# Editing an antibody Fv against Prevotella Filament-A precursor

A histidine at the end of a helix marks this site on Filament-A precursor from Prevotella, and both chains of the starting antibody Fv gather around it. The structures are computed, and every change in binding reflects a model's judgement of the interface, not a measurement.

Target, possibly one domain of the protein: MKTIIESLLELADISDNNNRIKLYKGMAQKLRDATKEVQFHLMECFYSNLCGLMAHSEMGRTEYKKVNQLLEHFHNILVK

Starting Fv: VH: QVQLQESGPGLVAPSQSLSITCTVSGFSLTSYGVNWVRQPPGKGLEWLGMIRGSGATLYNSALKSRLSISKDNSKSQVFLKMNSLHTDDTARYYCARGNDLSMDYWGQGTTLTVSS VL: DIVLTQSPASLSASVGETVTITCRASGNLYLNVAWYQQKQGKSPQLLVYYAEYLADGVPSRFSGSGSGTQYSLKINSLQPEDFGSYYCQHVNSPSITFGGGTKLEIK

Folding the sequences together gives this model.
């Protein structure tokens, strides 16, 4: 969980899109504030959102690569 | 300063093809995707598809067999083609700039009437 | 596939009132919801993205919320310029789907 929060904040630092910056920071804050049960539900939502961004967004190579790495971390946690 | 403007034929007979051009300014077509959305008179919005900065396309699955989206980056133009028109295709057609999962700037739209 | 149902289909309200428009889905939307405003005879304009974030230039009297299968747009202290139609939008990659719309009229 701490690694996911750190990765989201790192994405916020490198993204050039204000909407994505707000989104990454918001995701990190929600995960930080949530209980463990709520965190799992939030992670399902955020996984879906990040997949949608991969399909529709115009992001730079560095941001794209970090989102892919983050999606792998999400997947590993969600499948247990 | 971001602007999109649609231009099309206005009136087309059934079974013919539609060709609409979206001309953009204030942004590069390599940096933003462009969506196509239509709205029948007095009805809601229907997403048709999009073309990404890379040139990759996504289509509404119900319409995919009739749609083709392409672009010319150097002319700042995006093209919508739709074959085998029916009267149900009568609508106002919009192009809209994609910003992630949403559409932040829209053209004024152009009306297509499909009628004999 | 996910069906979006907006309610109410139309709504009459006075300037200064607070209204809430709802978008309900047949399945989990995972916060992938945007809201658009369309004034009569005009193009849609983005209000809210990702369920709760205001687009640039949108007044703070607009707010989005929700989770799971139900999402809402709230307009506090209606202004004359707020009357028009409102649409929710969901993204279920690769498709984008709009709700049926809610028409907000002056009482």
């Amino acid at each position: 969980m701490k690694t996911i929060i750190e990765s989201l904040l790192e994405l916020a630092d490198i993204s050039d899109n204000n909407n994505r910056i707000k989104l990454y920071k918001g995701m990190a804050q929600k995960l930080r504030d949530a209980t463990k049960e709520v965190q799992f539900h939030l992670m399902e939502c955020f996984y879906s959102n990040l997949c949608g961004l991969m399909a529709h967004s115009e992001m730079g190579r560095t941001e794209y690569k970090k989102v892919n790495q983050l999606l792998e971390h999400f997947h590993n946690i969600l499948v247990k | 300063q971001v602007q999109l403007q649609e231009s099309g034929p206005g009136l087309v007979a059934p079974s013919q093809s539609l060709s609409i051009t979206c001309t953009v300014s204030g942004f590069s077509l390599t940096s933003y995707g462009v969506n196509w959305v239509r709205q029948p008179p007095g009805k809601g919005l229907e997403w048709l598809g999009m073309i990404r900065g890379s040139g990759a396309t996504l289509y509404n699955s119900a319409l995919k067999s009739r749609l083709s989206i392409s672009k010319d980056n150097s002319k700042s133009q995006v093209f919508l083609k739709m074959n085998s028109l029916h009267t149900d295709d009568t609508a106002r057609y919009y192009c809209a700039r994609g910003n992630d999962l949403s559409m932040d700037y829209w053209g004024q739209g152009t009306t297509l009437t499909v009628s004999s | 596939d996910i069906v979006l149902t907006q309610s109410p289909a139309s709504l009459s309200a006075s300037v200064g009132e607070t209204v809430t428009i709802t978008c309900r889905a047949s399945g989990n939307l995972y916060l992938n919801v945007a809201w658009y405003q369309q004034k009569q005879g005009k193009s849609p304009q983005l209000l809210v993205y990702y369920a709760e974030y205001l687009a640039d230039g949108v007044p703070s009297r607009f707010s989005g919320s929700g989770s799971g299968t139900q999402y809402s747009l709230k307009i506090n202290s209606l202004q004359p310029e707020d009357f028009g139609s409102y649409y929710c939008q969901h993204v279920n990659s690769p498709s984008i789907t709009f709700g049926g719309g809610t028409k907000l009229e002056i009482k």

Binder residues carry HC for heavy chain or LC for light chain, numbered sequentially along each; unprefixed residues belong to the target. The histidine, H56, meets HC M50, HC R52, HC L101, LC V91 and LC I96. Salt bridges join HC R52 to E58 and HC D100 to R20, while CDR-L1 lies along the helix bearing C45 and N49. Each mutant is compared with the parent, the best design so far.

## HC G33A + LC L31F + LC S93T

The binder bearing these edits is predicted to perform like the parent, which stays. LC F31 in CDR-L1 adds F46 to the leucine's contact with C45, but HC A33 in CDR-H1 only grazes E58, and LC T93 in CDR-L3 remains peripheral. The extra packing brings no evident benefit.

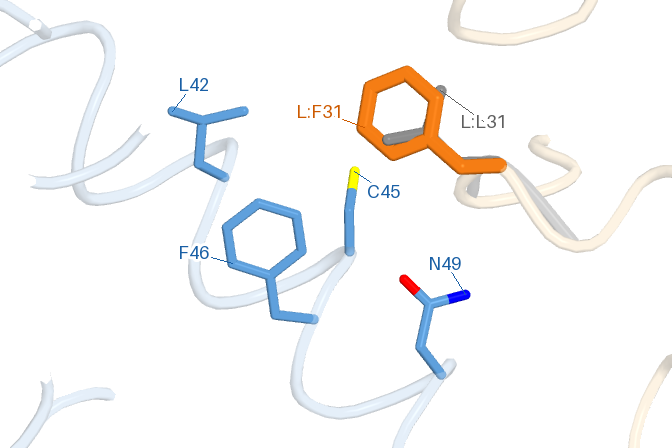
LC L31F beside target L42, C45, F46 and N49, with the old side chain gray, the new one orange and target residues blue. These views use one predicted model apiece and draw its polar contacts as dashes; the description keeps to bonds found in a majority of the models.

## HC G33A + HC L101S

This pair pushes predicted binding upward and becomes the parent. In CDR-H3, HC S101 keeps the leucine's contact with H56 but gives up G52 and L53, while LC Y53 gains L23. HC A33 still only skims E58. A smaller side chain may let the chains settle better, though neither edit is tested alone.

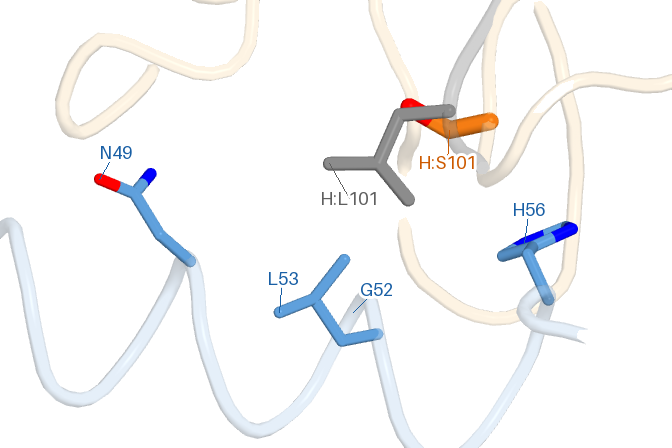
HC L101S with target N49, G52, L53 and H56.

## HC R52Q + HC N99D

Modelling suggests far poorer binding, and the pair is dropped. In the parent, HC R52 in CDR-H2 hydrogen-bonds to the backbone of A55 and S57 and pairs with E58, while HC N99 bonds to N17. The mutant has no reliable pose, but glutamine lacks arginine's charge and reach, a plausible cause.

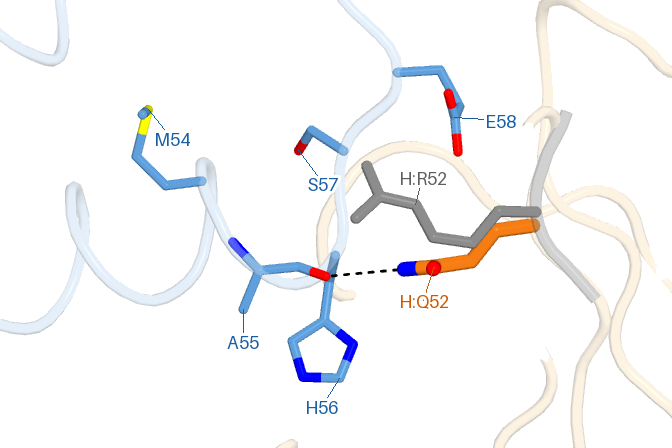
HC R52Q with target M54, A55, H56, S57 and E58.

## HC R52V + LC N32Y

Predicted affinity after these edits stands far below the parent's, so neither is kept. Valine cannot make the polar bonds of HC R52, and tyrosine puts a bulky ring where LC N32 bonds to S48 and N49. The model cannot place this mutant with confidence, and either loss could be responsible.

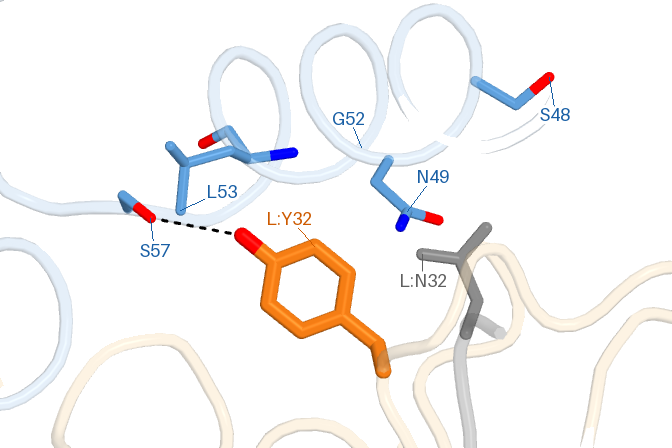
LC N32Y with target S48, N49, G52, L53 and S57.

## LC Y30W + LC I96R

Swapped into the parent, these edits severely impair predicted binding and are discarded. LC Y30 lies against E44, C45 and S48, and LC I96 against H56. No dependable pose emerges; the larger ring may not fit, or the arginine may bury a charge beside the histidine.

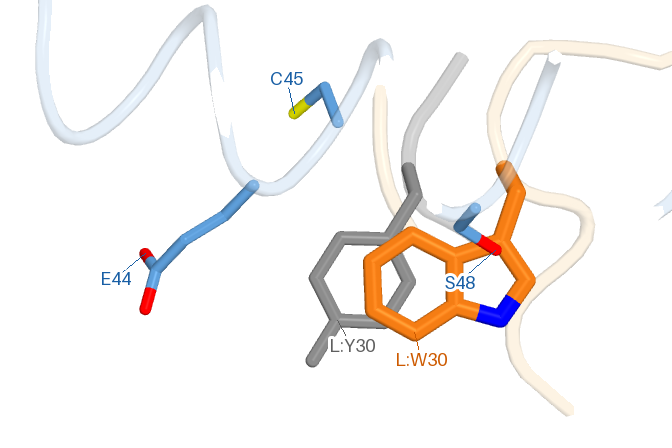
LC Y30W with target E44, C45 and S48.

## HC S101N + LC S93A

This combination weakens predicted affinity and is set aside. HC N101 only brushes G52 and H56, where serine sits against the histidine, and LC I96 loses H56 too. LC A93 is as marginal as the serine it replaces. Looser packing around H56 is a likely cost.

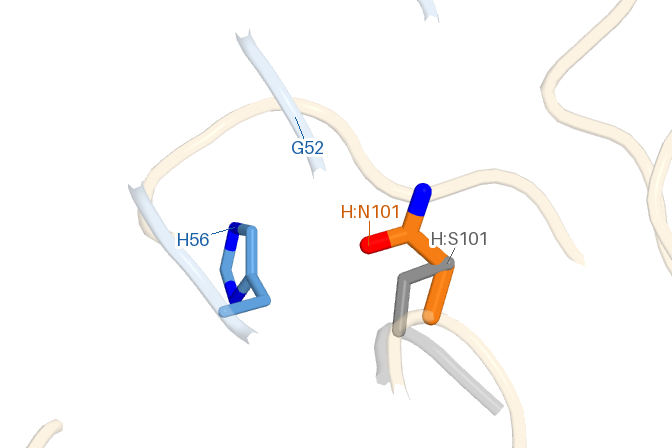
HC S101N with target G52 and H56.

## LC S93T + LC P94A

The binder bearing this pair is predicted to outperform the parent and replaces it. LC T93 turns a glancing approach to C51 and A55 into real packing, as suits its added methyl group. LC A94 loses the proline's backbone hydrogen bond to H56, but LC N92 forms one instead. HC R52 gains packing against H56 as HC S101 and LC I96 lose it. Since LC S93T brings no gain in the first mutant, removing the proline may help CDR-L3 present the threonine.

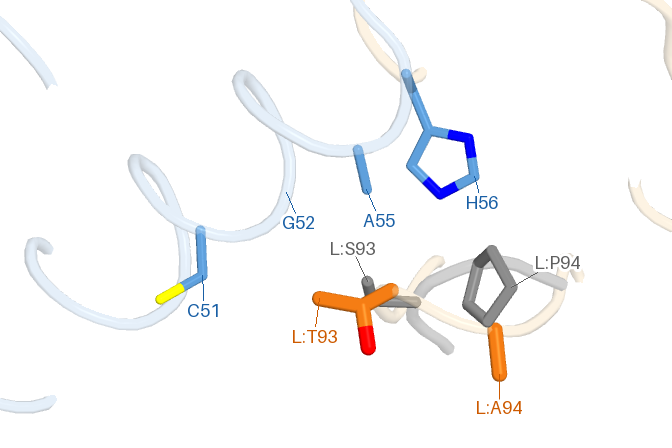
LC S93T and LC P94A with target C51, G52, A55 and H56.

## LC Y30F + LC Y50D + LC Y53R

These edits push predicted binding sharply downward, and the parent stands. LC Y30 loses only its hydroxyl, but CDR-L2 trades LC Y50 and LC Y53, both resting on L23, for charged residues. Charge suits a leucine surface poorly, although without a trustworthy pose this remains an inference.

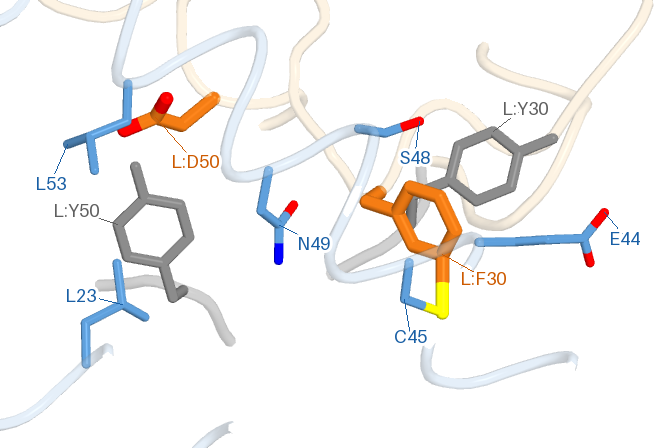
LC Y30F and LC Y50D with target L23, E44, C45, S48, N49 and L53.

## LC L31F + LC A51L + LC V91A

Modelling suggests better binding, and all three edits carry forward. Where the leucine touches C45, LC F31 now lies among L23, G26, M27, K30 and F46, a largely nonpolar pocket between helices that suits an aromatic ring. Its backbone bonds to N49, as does that of LC L29. LC A91 keeps H56, which HC M50 and HC S101 regain, and LC L51 makes no lasting target contact.

The same phenylalanine reaches only C45 and F46 in the first mutant. Its new seat may therefore depend on the accompanying edits or those adopted in between.

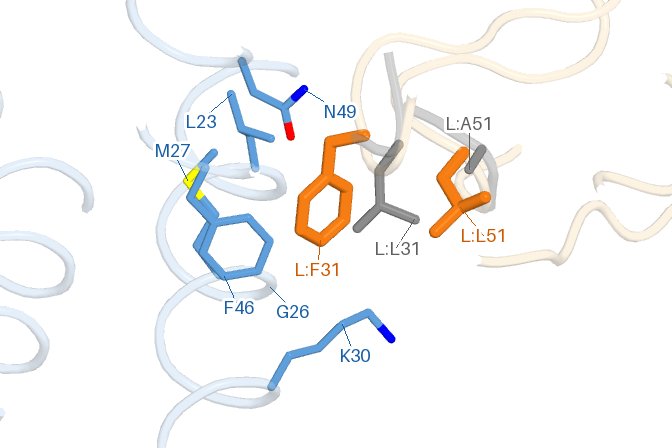
LC L31F and LC A51L with target L23, G26, M27, K30, F46 and N49, the old binder overlaid on the new pose.

## HC S54G + LC Y49G

Predicted affinity falls far below the parent's, and the edits are dropped. HC S54 hardly reaches E58, whereas the framework residue LC Y49 both rests on and hydrogen-bonds to N19. No convincing pose is found. The missing tyrosine is the likelier cause, though glycines may also loosen the backbone.

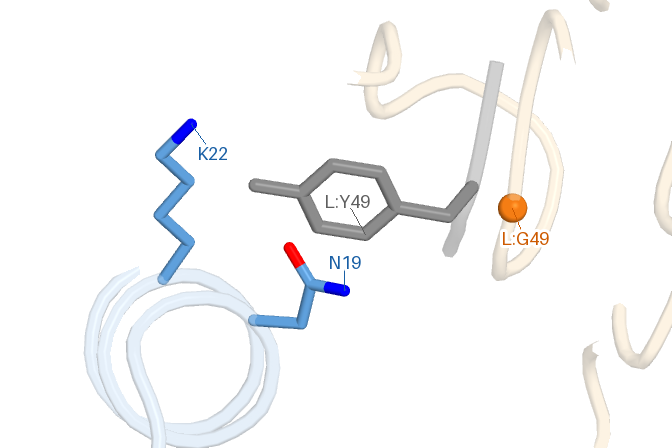
LC Y49G with target N19 and K22.

## HC T30S + LC Y50A

Placed in the parent, these edits impair predicted binding and are not kept. LC Y50 covers N19 and L23, but alanine scarcely reaches L23. LC N32 also loses its bond to the N49 backbone, and LC A91 leaves H56. HC T30 has only a faint contact with E58 to lose, so the absent ring probably matters more.

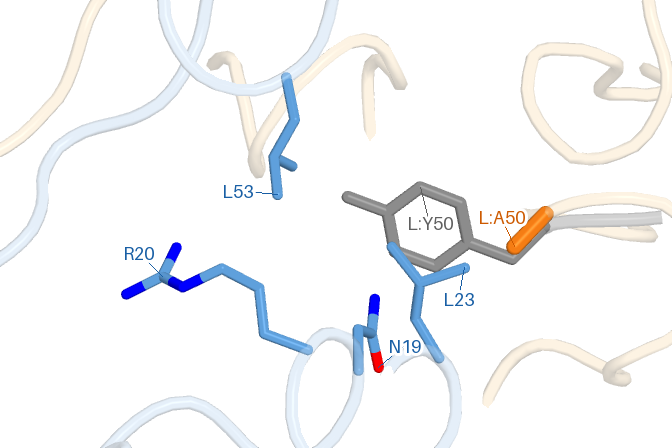
LC Y50A with target N19, R20, L23 and L53.

## LC F31L + LC T93R

This pair weakens predicted affinity, leaving the parent in place. LC L31 holds L23, M27 and F46 but no longer reaches G26 or K30, suggesting an underfilled pocket. LC R93 lies against A55 instead of the threonine's C51, with no salt bridge to offset its charge.

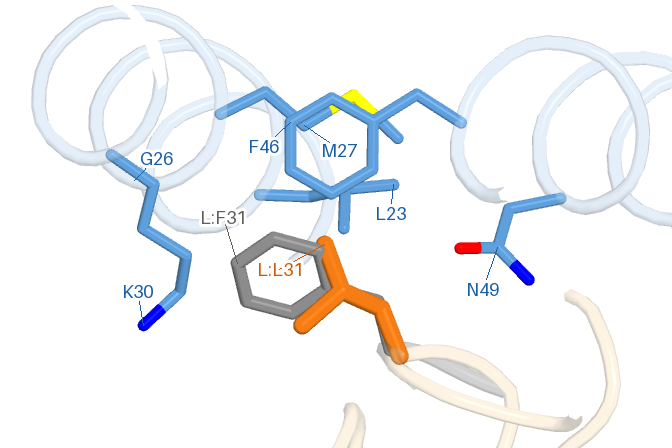
LC F31L with target L23, G26, M27, K30, F46 and N49.

## LC F31A + LC I96V

The binder bearing these edits is predicted to underperform the parent by a wide margin and is discarded. LC A31 vacates the pocket and only grazes N49, while LC V96 loses H56. HC M50 also leaves H56, and LC L29 loses its bond to N49. Trimming both side chains appears to loosen both ends of the interface.

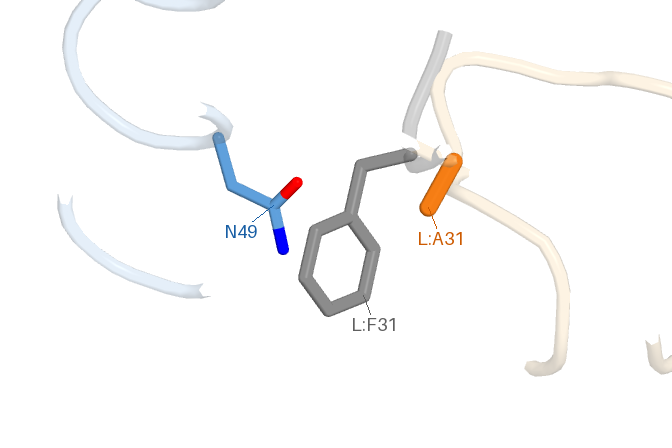
LC F31A with target N49, the old binder overlaid on the new pose.

## HC R52K + LC F31L

Together these push predicted binding downward, so the parent stays. HC K52 keeps the backbone bonds to A55 and S57 but loses M54, and touches E58 without a salt bridge. Lysine's single amine seems unable to span what arginine's broad guanidinium does. LC L31 again misses G26 and K30, so the cost may be shared.

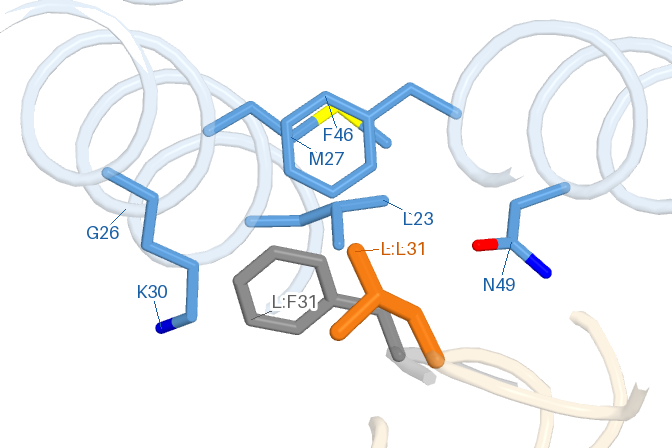
LC F31L with target L23, G26, M27, K30, F46 and N49.

## HC S101D + LC L29E + LC F31D

Modelling suggests far poorer binding, and none of these is adopted. LC D31 abandons the pocket, skimming only S48 and N49, as might be expected of a carboxylate offered a nonpolar surface. The backbone bond of LC E29 moves from N49 to S48. HC D101 still meets H56, but HC R52 loses its bond to M54.

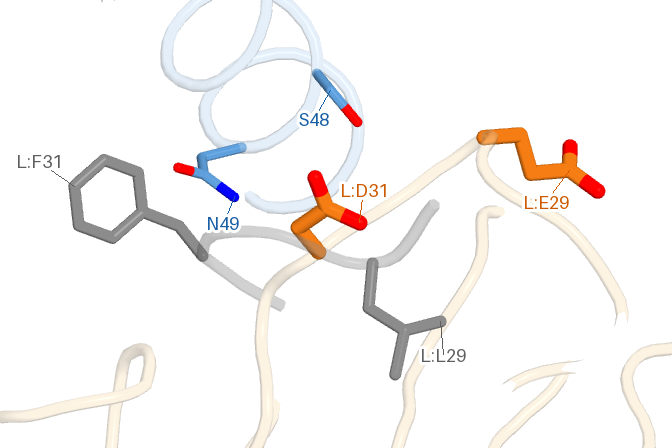
LC F31D and LC L29E with target S48 and N49, the old binder overlaid on the new pose.

## LC F31L + LC I96V

Predicted affinity stands below the parent's, and the pair is dropped. LC L31 retreats from the pocket to C45, and LC V96 only brushes H56. Because the alanine mutant also carries LC I96V and falls much further, leucine appears preferable to alanine at LC position 31.

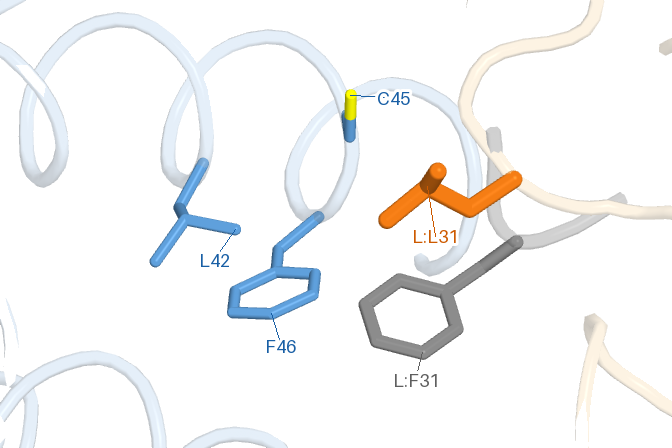
LC F31L with target L42, C45 and F46, the old binder overlaid on the new pose.

## HC G53V + HC S101P

Swapped into the parent, these edits greatly impair predicted binding and are set aside. HC V53 keeps the backbone bond to E58 and adds packing, and HC P101 still touches H56. Elsewhere, HC D100 loses L53, LC N32 its bond to the N49 backbone, and LC A91 its contact with H56. The contacts do not fully explain so large a fall; both edits restrict the backbone and may strain their loops.

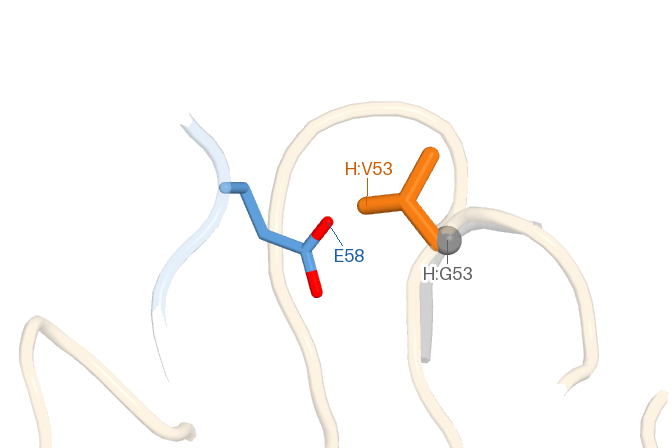
HC G53V with target E58.

## HC R52M + LC Y49A + LC S95H

This set weakens predicted affinity and is not kept. HC M52 is long but uncharged, and keeps none of the arginine's bonds to M54, A55, S57 or E58. LC A49 loses the hydrogen bond and packing at N19, while LC H95, like the serine, stays at the fringe of H56. Either of the first two losses could explain the decline.

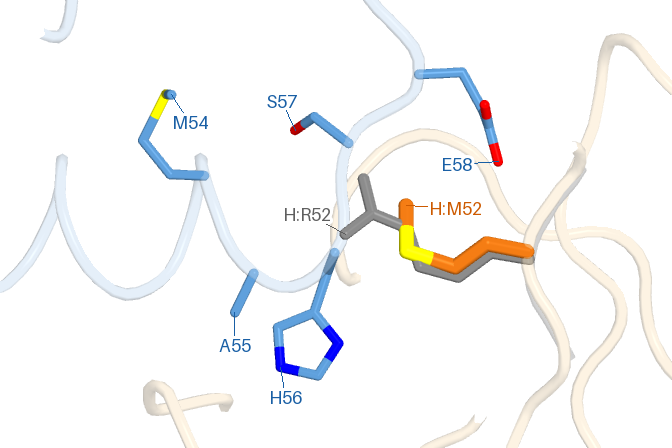
HC R52M with target M54, A55, H56, S57 and E58.

## The resulting design

The best design carries HC G33A + HC L101S and LC L31F + LC A51L + LC V91A + LC S93T + LC P94A. It is predicted to bind far better than the start, with a confidently modelled interface.

Final Fv: VH: QVQLQESGPGLVAPSQSLSITCTVSGFSLTSYAVNWVRQPPGKGLEWLGMIRGSGATLYNSALKSRLSISKDNSKSQVFLKMNSLHTDDTARYYCARGNDSSMDYWGQGTTLTVSS VL: DIVLTQSPASLSASVGETVTITCRASGNLYFNVAWYQQKQGKSPQLLVYYLEYLADGVPSRFSGSGSGTQYSLKINSLQPEDFGSYYCQHANTASITFGGGTKLEIK

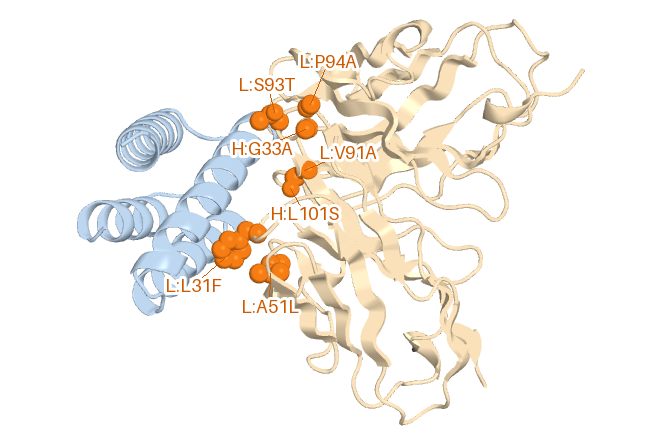
The whole final complex, with the target pale blue, the binder pale orange and side chains that differ from the start as orange spheres.

## What this target wants

The predictions favor arginine at HC position 52, bonding to the backbone of M54, A55 and S57 and pairing with E58. At the other end they favor phenylalanine at LC position 31, provided it seats in the pocket of L23, G26, M27, K30 and F46. Mutants with leucine there fare worse, and those with alanine or aspartate far worse.

Around H56, they favor close, uncharged packing from HC M50, HC S101, LC A91 and LC I96, with LC T93 against nearby C51. LC Y49 and LC Y50 supply rings over N19 and L23, and LC Y30 covers C45 and F46. LC N32 and the CDR-L1 backbone bond to N49, while HC D100 and LC E52 pair with R20 and K30.

The predictions disfavor replacing HC R52, stripping the light-chain rings, putting charge against nonpolar patches, and stiffening the backbone at HC G53 and HC S101. Every mutant combines edits, so the recurring patterns at HC R52 and LC F31 are firmer guides than any single result.